# Editing a minibinder against RNF180

The target is the E3 ubiquitin-protein ligase RNF180 from lice (Phthiraptera).

Target sequence, possibly a single domain: MQVHSVKCRKCRFLLFLHPENTLNNAHAISISQQNINNVLCSTVQEDNLWFLQESNLPSWISDLVDKANWTKGKVHCPNCQSRLGSFDFISGNKCQCGNNLLPPVHIVKCKVDCHVKN

Starting binder sequence: NQADELFKEQLLERMMRVYAKMAKRIRERAEERGGGEALEEFRRAMRRVEREFRERFERFIRRYYLQ

The two are predicted to dock like this:
Amino acid sequence: MQVHSVKCRKCRFLLFLHPENTLNNAHAISISQQNINNVLCSTVQEDNLWFLQESNLPSWISDLVDKANWTKGKVHCPNCQSRLGSFDFISGNKCQCGNNLLPPVHIVKCKVDCHVKN
Amino acid sequence: NQADELFKEQLLERMMRVYAKMAKRIRERAEERGGGEALEEFRRAMRRVEREFRERFERFIRRYYLQ
Repeated sequence: MQVHSVKCRKCRFLLFLHPENTLNNAHAISISQQNINNVLCSTVQEDNLWFLQESNLPSWISDLVDKANWTKGKVHCPNCQSRLGSFDFISGNKCQCGNNLLPPVHIVKCKVDCHVKN
Repeated sequence: NQADELFKEQLLERMMRVYAKMAKRIRERAEERGGGEALEEFRRAMRRVEREFRERFERFIRRYYLQ
């Protein structure tokens, strides 16, 4: 299964095209590189979220982060302003497994719709 | 333990990358403006970033190395 695009659930604005290039799990592994044998840790929080690393932010998120001086803040849809997630560059948050630093930006999965390409 | 050391290293590396990104943005803005006012604006902006990251780094050290 390959996710082709991700849109805001409220207004259908295109948020990510080819999200495998930007979205990660809690262990900073691209969703395109995941398989059953690579999932070493899963929690309820991480199961409900997609993550982004600071090195691979789309411009609309990068602008929000710059405006907050790389501290912390909310991620809103650039078209309709619905709350999609958060970013935090101040706190060091660990995965519940204790083995890694969570990526600094997340999107709540239920706030977006995925289009899967067969 | 090794997991805690990896976490601290990752967090420090993120702090350094963020600092570099903020400093780069300030340099780019100064280059776009030019002139004497741009130089003074650059100096003020860099002082703010340097103070911010000194404070973040001190908190990091206290939390993870000094208690």

All structures and binding outcomes here are computed predictions, and none has been measured.

## L11H + V18A

On the binder's first helix, L11 rests against target G92 and L101, and V18 against target W70 and F89. What happens when they become histidine and alanine?

By the model, the mutant is less likely to bind than the starting design, which remains the baseline. It cannot be placed reliably on the target. A more polar residue and a smaller one may together weaken the hydrophobic face.

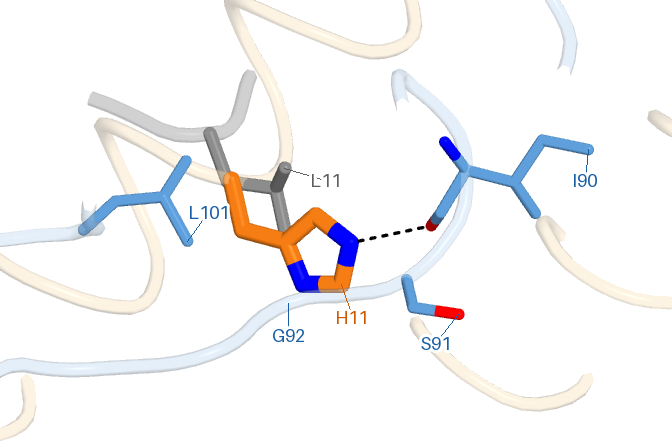
Binder edit L11H, with the old side chain in gray, the new one in orange, and target I90, S91, G92 and L101 in blue. Here and below, any dashes link polar atoms that lie close in one sampled model; a bond that most other predictions lack is treated as absent in the text.

## A3L + F7A

Binder A3 only grazes target G98 and N99, while F7, a turn along the helix, lies against target G92, K94 and L101. What comes of enlarging the first and shrinking the second?

The predicted chance of binding is about the same, and the baseline stays. A7 hardly reaches target L101, but L3 now covers G92 and K94. The leucine may make up for the missing ring.

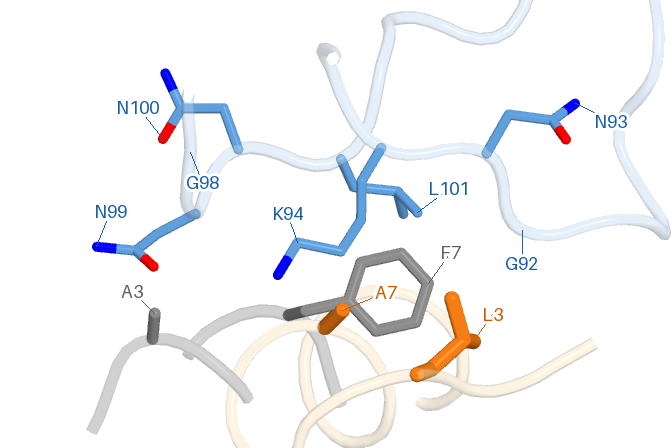
Binder edits F7A and A3L beside target G92, K94, G98, N99 and L101.

## R17N + R56F

Binder R17 forms a salt bridge with target E54. On the second helix, R56 hydrogen-bonds to the backbone of target N69 and W70 and leans on I90. How do asparagine and phenylalanine fare in their places?

The model finds this mutant far less likely to bind, with no dependable pose, and it is dropped. Asparagine has no charge and a phenyl ring cannot donate those hydrogen bonds, so either loss could matter.

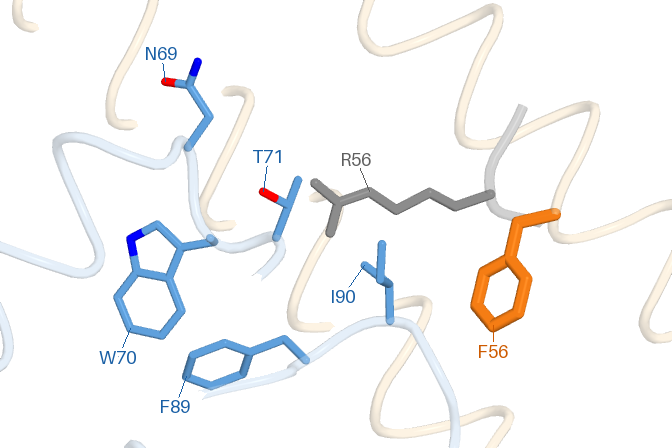
Binder edit R56F near target N69, W70 and I90.

## M22V + R56N

Binder M22 lies against target N69 and W70, the residues whose backbone R56 bonds to. What if both binder side chains are shortened, to valine and asparagine?

Binding becomes less likely in the model, so the baseline holds. No trustworthy placement emerges. The shorter pair may fail to reach this target loop, though their effects cannot be separated.

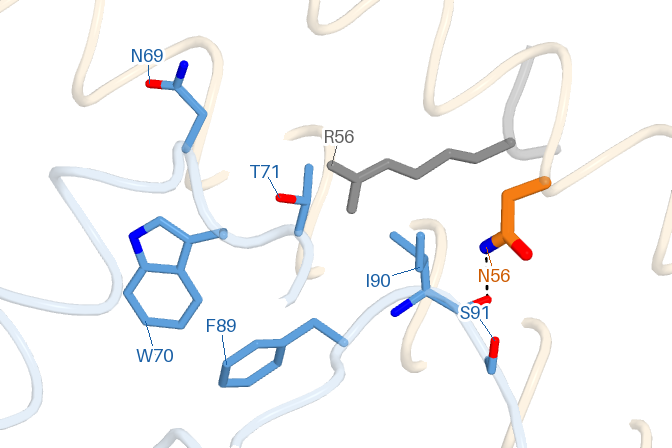
Binder edit R56N with target N69, W70, T71 and I90.

## A3T + E52K

Binder A3 brushes target G98 and N99, and E52 brushes target T71. Do edits at such light contacts matter?

Here they do: the mutant is predicted to be less likely to bind and is set aside. Its pose is uncertain, and the faint original contacts do not explain the result. The charge reversal at position 52 is one possible cause.

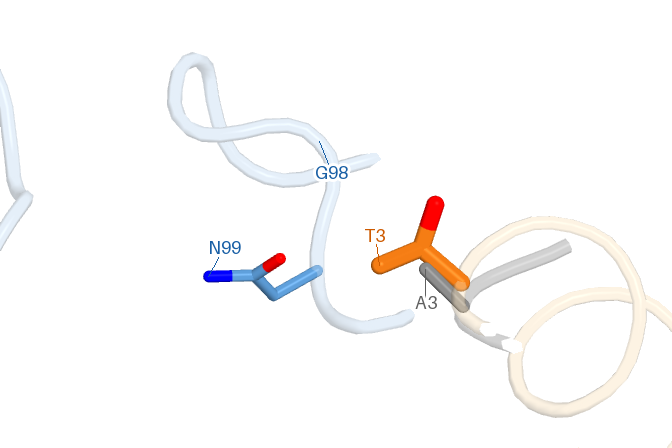
Binder edit A3T next to target G98 and N99.

## L11M + R56M

Binder L11 touches target G92 and L101, while R56 meets target I90 and the backbone of N69 and W70. Can flexible methionine serve at both sites?

The model rates the mutant less likely to bind, and neither edit is kept. Without a reliable pose, one can only infer that losing arginine's hydrogen bonds, or leucine's branched shape, costs something.

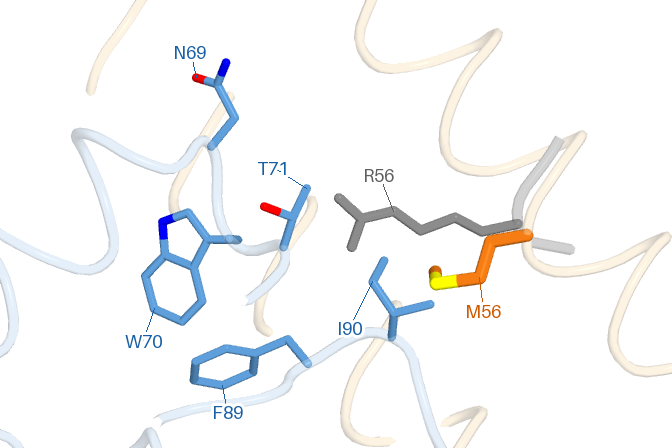
Binder edit R56M, with the mutant laid onto the baseline's pose, near target N69, W70 and I90.

## V18A + F53W

Binder V18 sits against target W70 and F89, whereas F53 on the second helix has no lasting contact with the target. What follows from a smaller residue at 18 and a larger ring at 53?

This mutant is far more likely to bind, by the model, and becomes the baseline. A18 still touches target W70 and F89. W53 settles against target W70, T71 and I90 and hydrogen-bonds to the backbone of N69. Tryptophan offers both a broad surface and an NH donor, which probably suits this loop, and alanine may give it room, though neither edit is tested alone.

Elsewhere, binder L11 trades target L101 for S91, R14 gains target F89, and E52 gains target T71. Binder Q10 and R56 lose their bonds to the backbone of target L101 and N69, respectively.

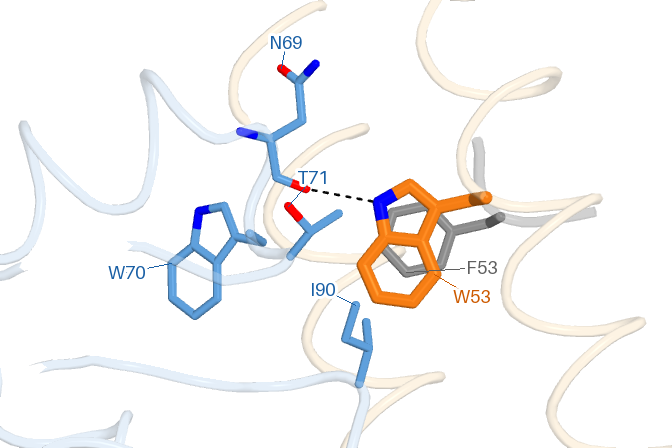
Binder edit F53W, with the old binder laid onto the new pose, among target N69, W70, T71 and I90.

## K21S + V49I

Binder K21 lies along target W70, and V49 just reaches target N69. How does the new baseline respond to serine and isoleucine there?

Predicted binding becomes far less likely, and both edits are discarded. S21 still touches W70 and I49 still grazes N69, but binder W53 loses its backbone hydrogen bond and E52 leaves target T71. The edits may shift how the second helix meets the loop.

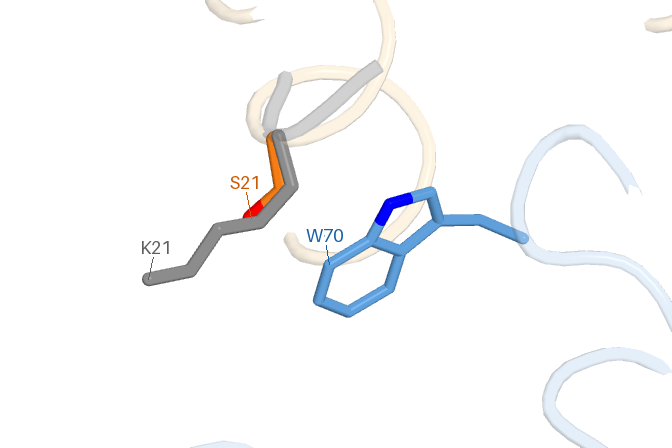
Binder edit K21S beside target W70.

## F7N + E52K

Binder F7 covers target G92, K94 and L101, while E52 touches target T71 and can hydrogen-bond to N69. What do a small amide and a reversed charge do?

They leave the mutant far less likely to bind in the model, and the baseline stands. No clear pose is found. Lost hydrophobic cover at 7 and altered polar contacts at 52 are both plausible causes.

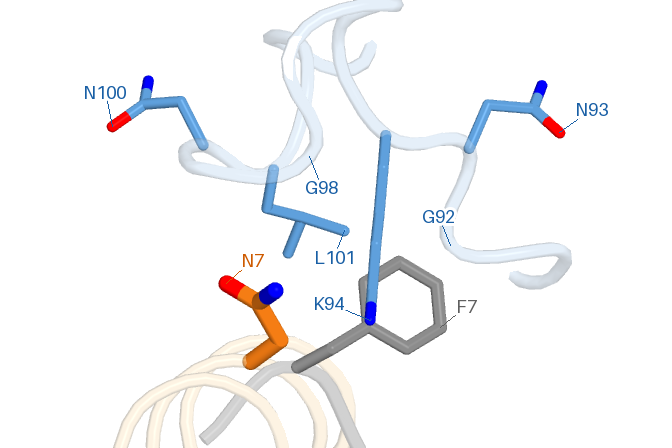
Binder edit F7N near target G92, N93, K94 and L101.

## K21D + W53Y

Binder K21 and W53 both touch target W70, and W53 also meets T71, I90 and the N69 backbone. Can aspartate and tyrosine fill these roles?

By the model, this pair is far less likely to bind, so it is not retained. The pose is unresolved. A short, negative aspartate is probably a poor partner for the target's tryptophan ring, and tyrosine positions its donor differently from tryptophan.

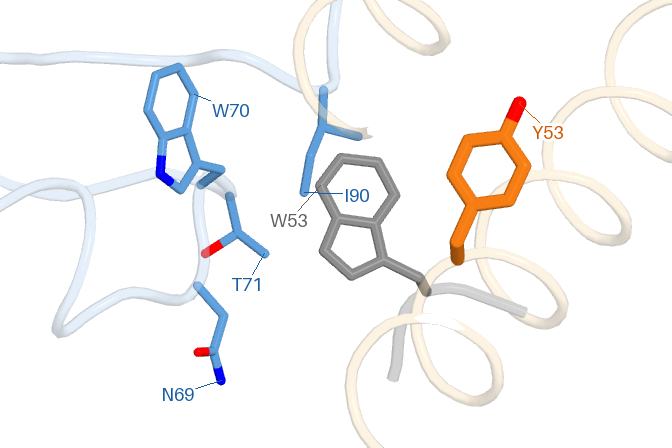
Binder edit W53Y with target N69, W70, T71 and I90.

## F7L + K21V

Binder F7 rests on target G92, K94 and L101, and K21 on target W70. What if both become branched aliphatic residues?

The chance of binding falls sharply in the model, which offers no firm placement, and the baseline is unchanged. Hydrophobicity alone seems insufficient at one or both sites, where reach and shape may also count.

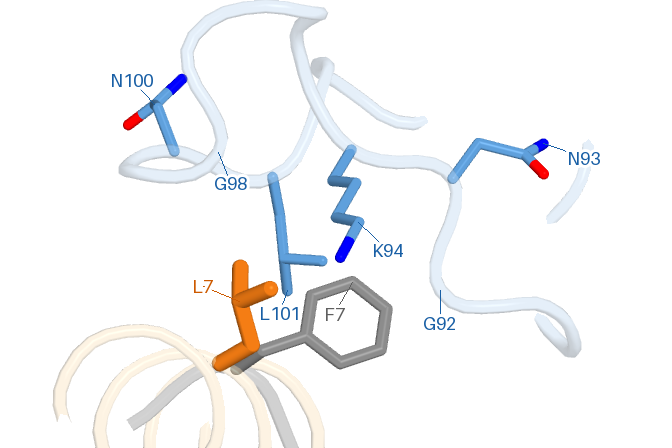
Binder edit F7L beside target G92, N93, K94 and L101.

## R29Q + W53F

Binder R29 skims target D66, while W53 engages the target's N69 to T71 loop and I90. What happens with glutamine at 29 and the original phenylalanine at 53?

The mutant is far less likely to bind, according to the model, and is dropped. Neither new residue holds a contact with the target. Binder L11 moves from target S91 back to L101, while R14 and A18 lose target P103 and F89. This suggests that tryptophan helps seat the whole binder, although R29Q may contribute.

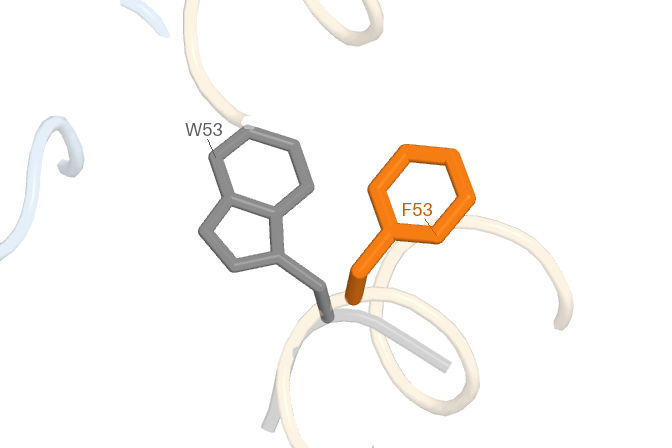
Binder edit W53F, with the old binder laid onto the new pose and no target residue close enough to draw.

## F7Q + A18T

Binder F7 contacts target G92, K94 and L101, and A18 tucks against target W70 and F89. How do polar side chains fare at these spots?

The model makes binding far less likely and cannot settle on a pose, so F7 and A18 stay. Glutamine lacks the flat nonpolar face of phenylalanine, and threonine brings bulk and a hydroxyl next to two aromatic rings. Either could be responsible.

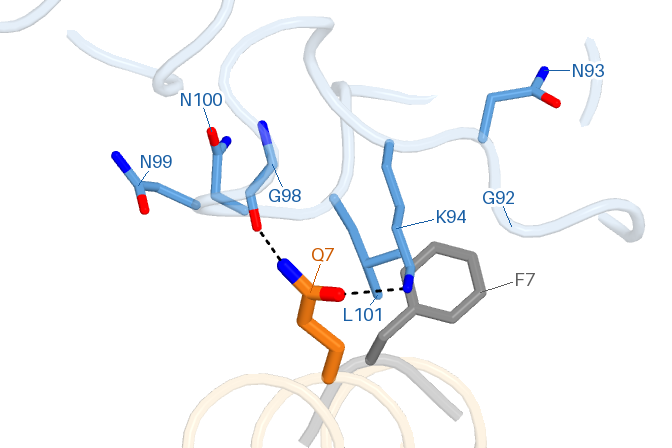
Binder edit F7Q near target G92, N93, K94 and L101.

## D4E + E9A

Binder D4 makes a salt bridge with target K94, and E9 has no consistent target partner. Does it matter if the first acid is lengthened and the second removed?

It matters greatly: the mutant is predicted to be far less likely to bind and is rejected. Neither E4 nor A9 keeps a target contact. Binder L11 loses target S91, E52 loses target T71, and W53 loses its backbone bond. The salt bridge may depend on aspartate's length, but the contacts do not explain the more distant changes.

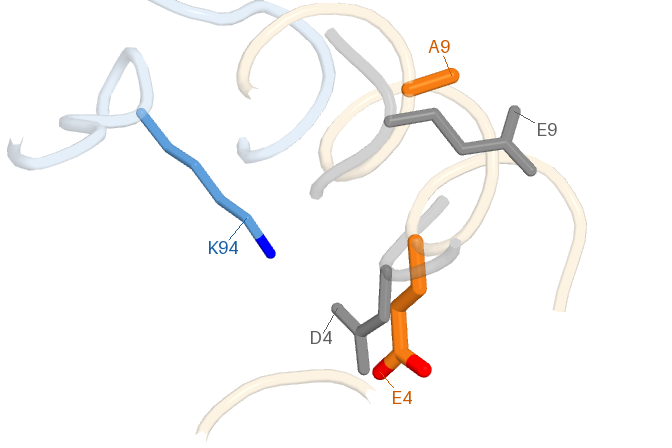
Binder edits D4E and E9A with target K94.

## K21R + R56N

Binder K21 leans on target W70, and R56 now simply rests against target I90. What results from arginine at 21 and asparagine at 56?

The mutant is more likely to bind, by the model, and both edits join the baseline. R21 still touches W70 and N56 still touches I90, so the contacts offer no clear reason. Arginine's flat guanidinium group may suit the tryptophan ring. R56N, earlier part of an unfavorable pair, may be acceptable now that W53 bonds to the loop.

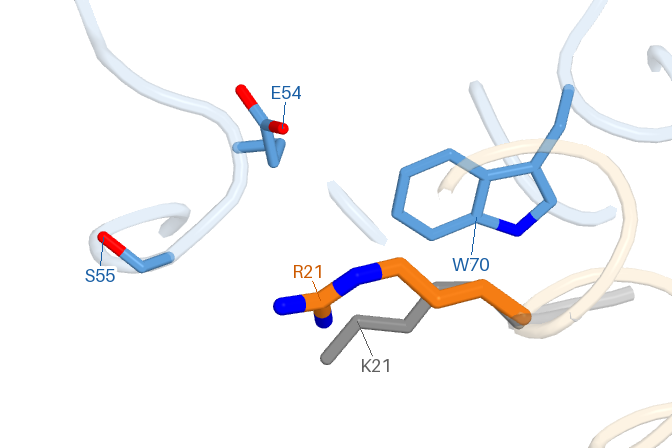
Binder edit K21R near target E54, S55 and W70.

## V49G + W53Y

In this baseline, binder V49 sits against target N69, while W53 bonds to that residue's backbone and touches W70, T71 and I90. How do glycine and tyrosine compare?

They make binding less likely in the model and are not adopted. G49 has no stable contact. Y53 keeps target T71 and I90 and bonds to the backbone of W70 instead, but no longer packs against that residue. Tyrosine seems a partial substitute, and glycine may also loosen the helix.

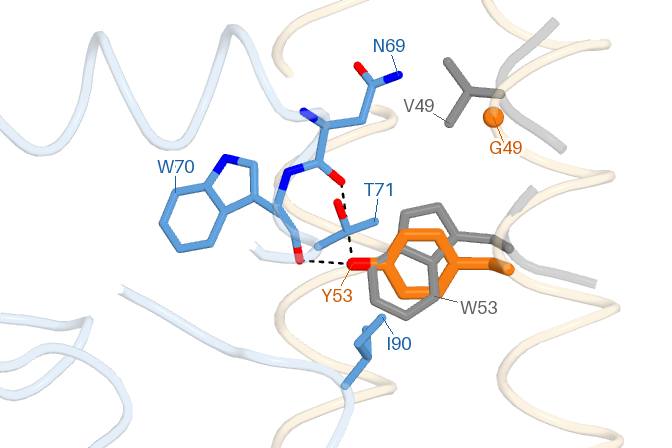
Binder edits W53Y and V49G beside target N69, W70, T71 and I90.

## R17Q + A18L

Binder R17 pairs with target E54, and its neighbor A18 faces target W70 and F89. What if the charge is removed and the hydrophobic side chain enlarged?

Far less likely to bind is the model's verdict, and the baseline remains. No convincing pose appears. Glutamine cannot form the salt bridge, and leucine may crowd the aromatic rings.

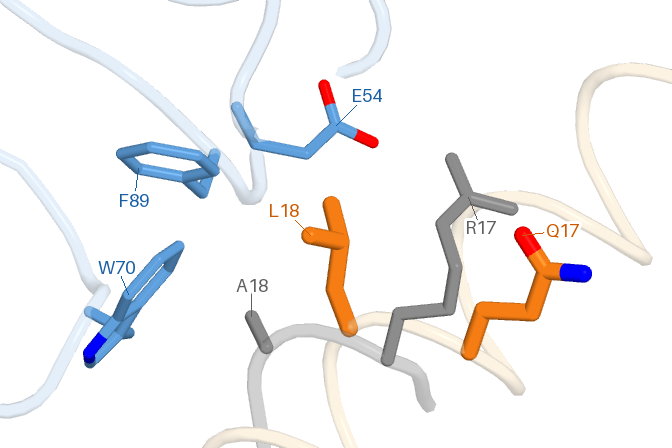
Binder edits A18L and R17Q with target E54, W70 and F89.

## R14Q + E52F

Binder R14 stretches across target F89, L101, P103 and P104 and hydrogen-bonds to the L102 backbone. Binder E52 now only brushes target N69 and T71. What do glutamine and phenylalanine bring?

The mutant is less likely to bind, by the model, and is not carried forward. Q14 keeps target F89, L101 and P104, loses P103, and bonds to the backbone of F89 instead of L102. F52 lies against target T71 and I90. Binder Q10 regains its bond to target L101, while L11 loses target G92. The new contacts may not compensate for arginine's reach.

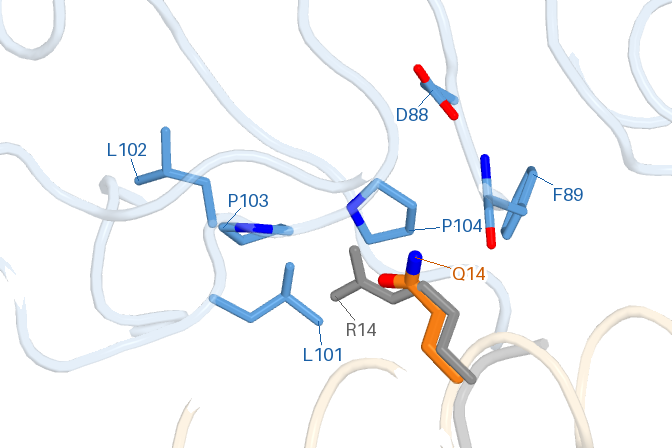
Binder edit R14Q among target F89, L101, L102, P103 and P104.

## The resulting design

The best design overall carries V18A + K21R + F53W + R56N and is far more likely to bind than the start, by the model, with a confidently predicted interface.

Final binder sequence: NQADELFKEQLLERMMRAYARMAKRIRERAEERGGGEALEEFRRAMRRVEREWRENFERFIRRYYLQ

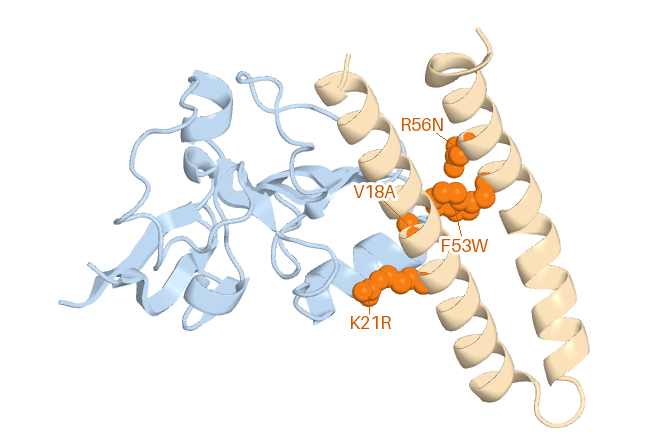
The whole final complex, with the target in pale blue, the binder in pale orange and the side chains that differ from the start as orange spheres.

## What RNF180 wants from a binder

The predictions favor a binder that surrounds target W70 and its loop. Tryptophan at binder position 53 supplies both packing and a backbone hydrogen bond. It is accompanied by a small alanine at 18, a long positive side chain at 21, methionine at 22 and valine at 49. With these in place, asparagine suffices at 56, which joins binder M15 against target I90.

Along the first helix, the predictions favor hydrophobic cover over target S91, G92, K94 and L101, provided by binder F7 and L11, although leucine at 3 may compensate for losing F7. Arginine at 14 reaches across target F89 and L101 to P104. Salt bridges run from binder D4, R17 and R25 to target K94, E54 and D66, respectively.

The model disfavors mutants with smaller rings at 53, polar residues or leucine at 7, short side chains at 21, threonine or leucine at 18, or lysine at 52. The same goes for those that remove the charge at 14 or 17 or lengthen the acid at 4. Because every mutant carries two edits, these preferences for single positions remain inferences.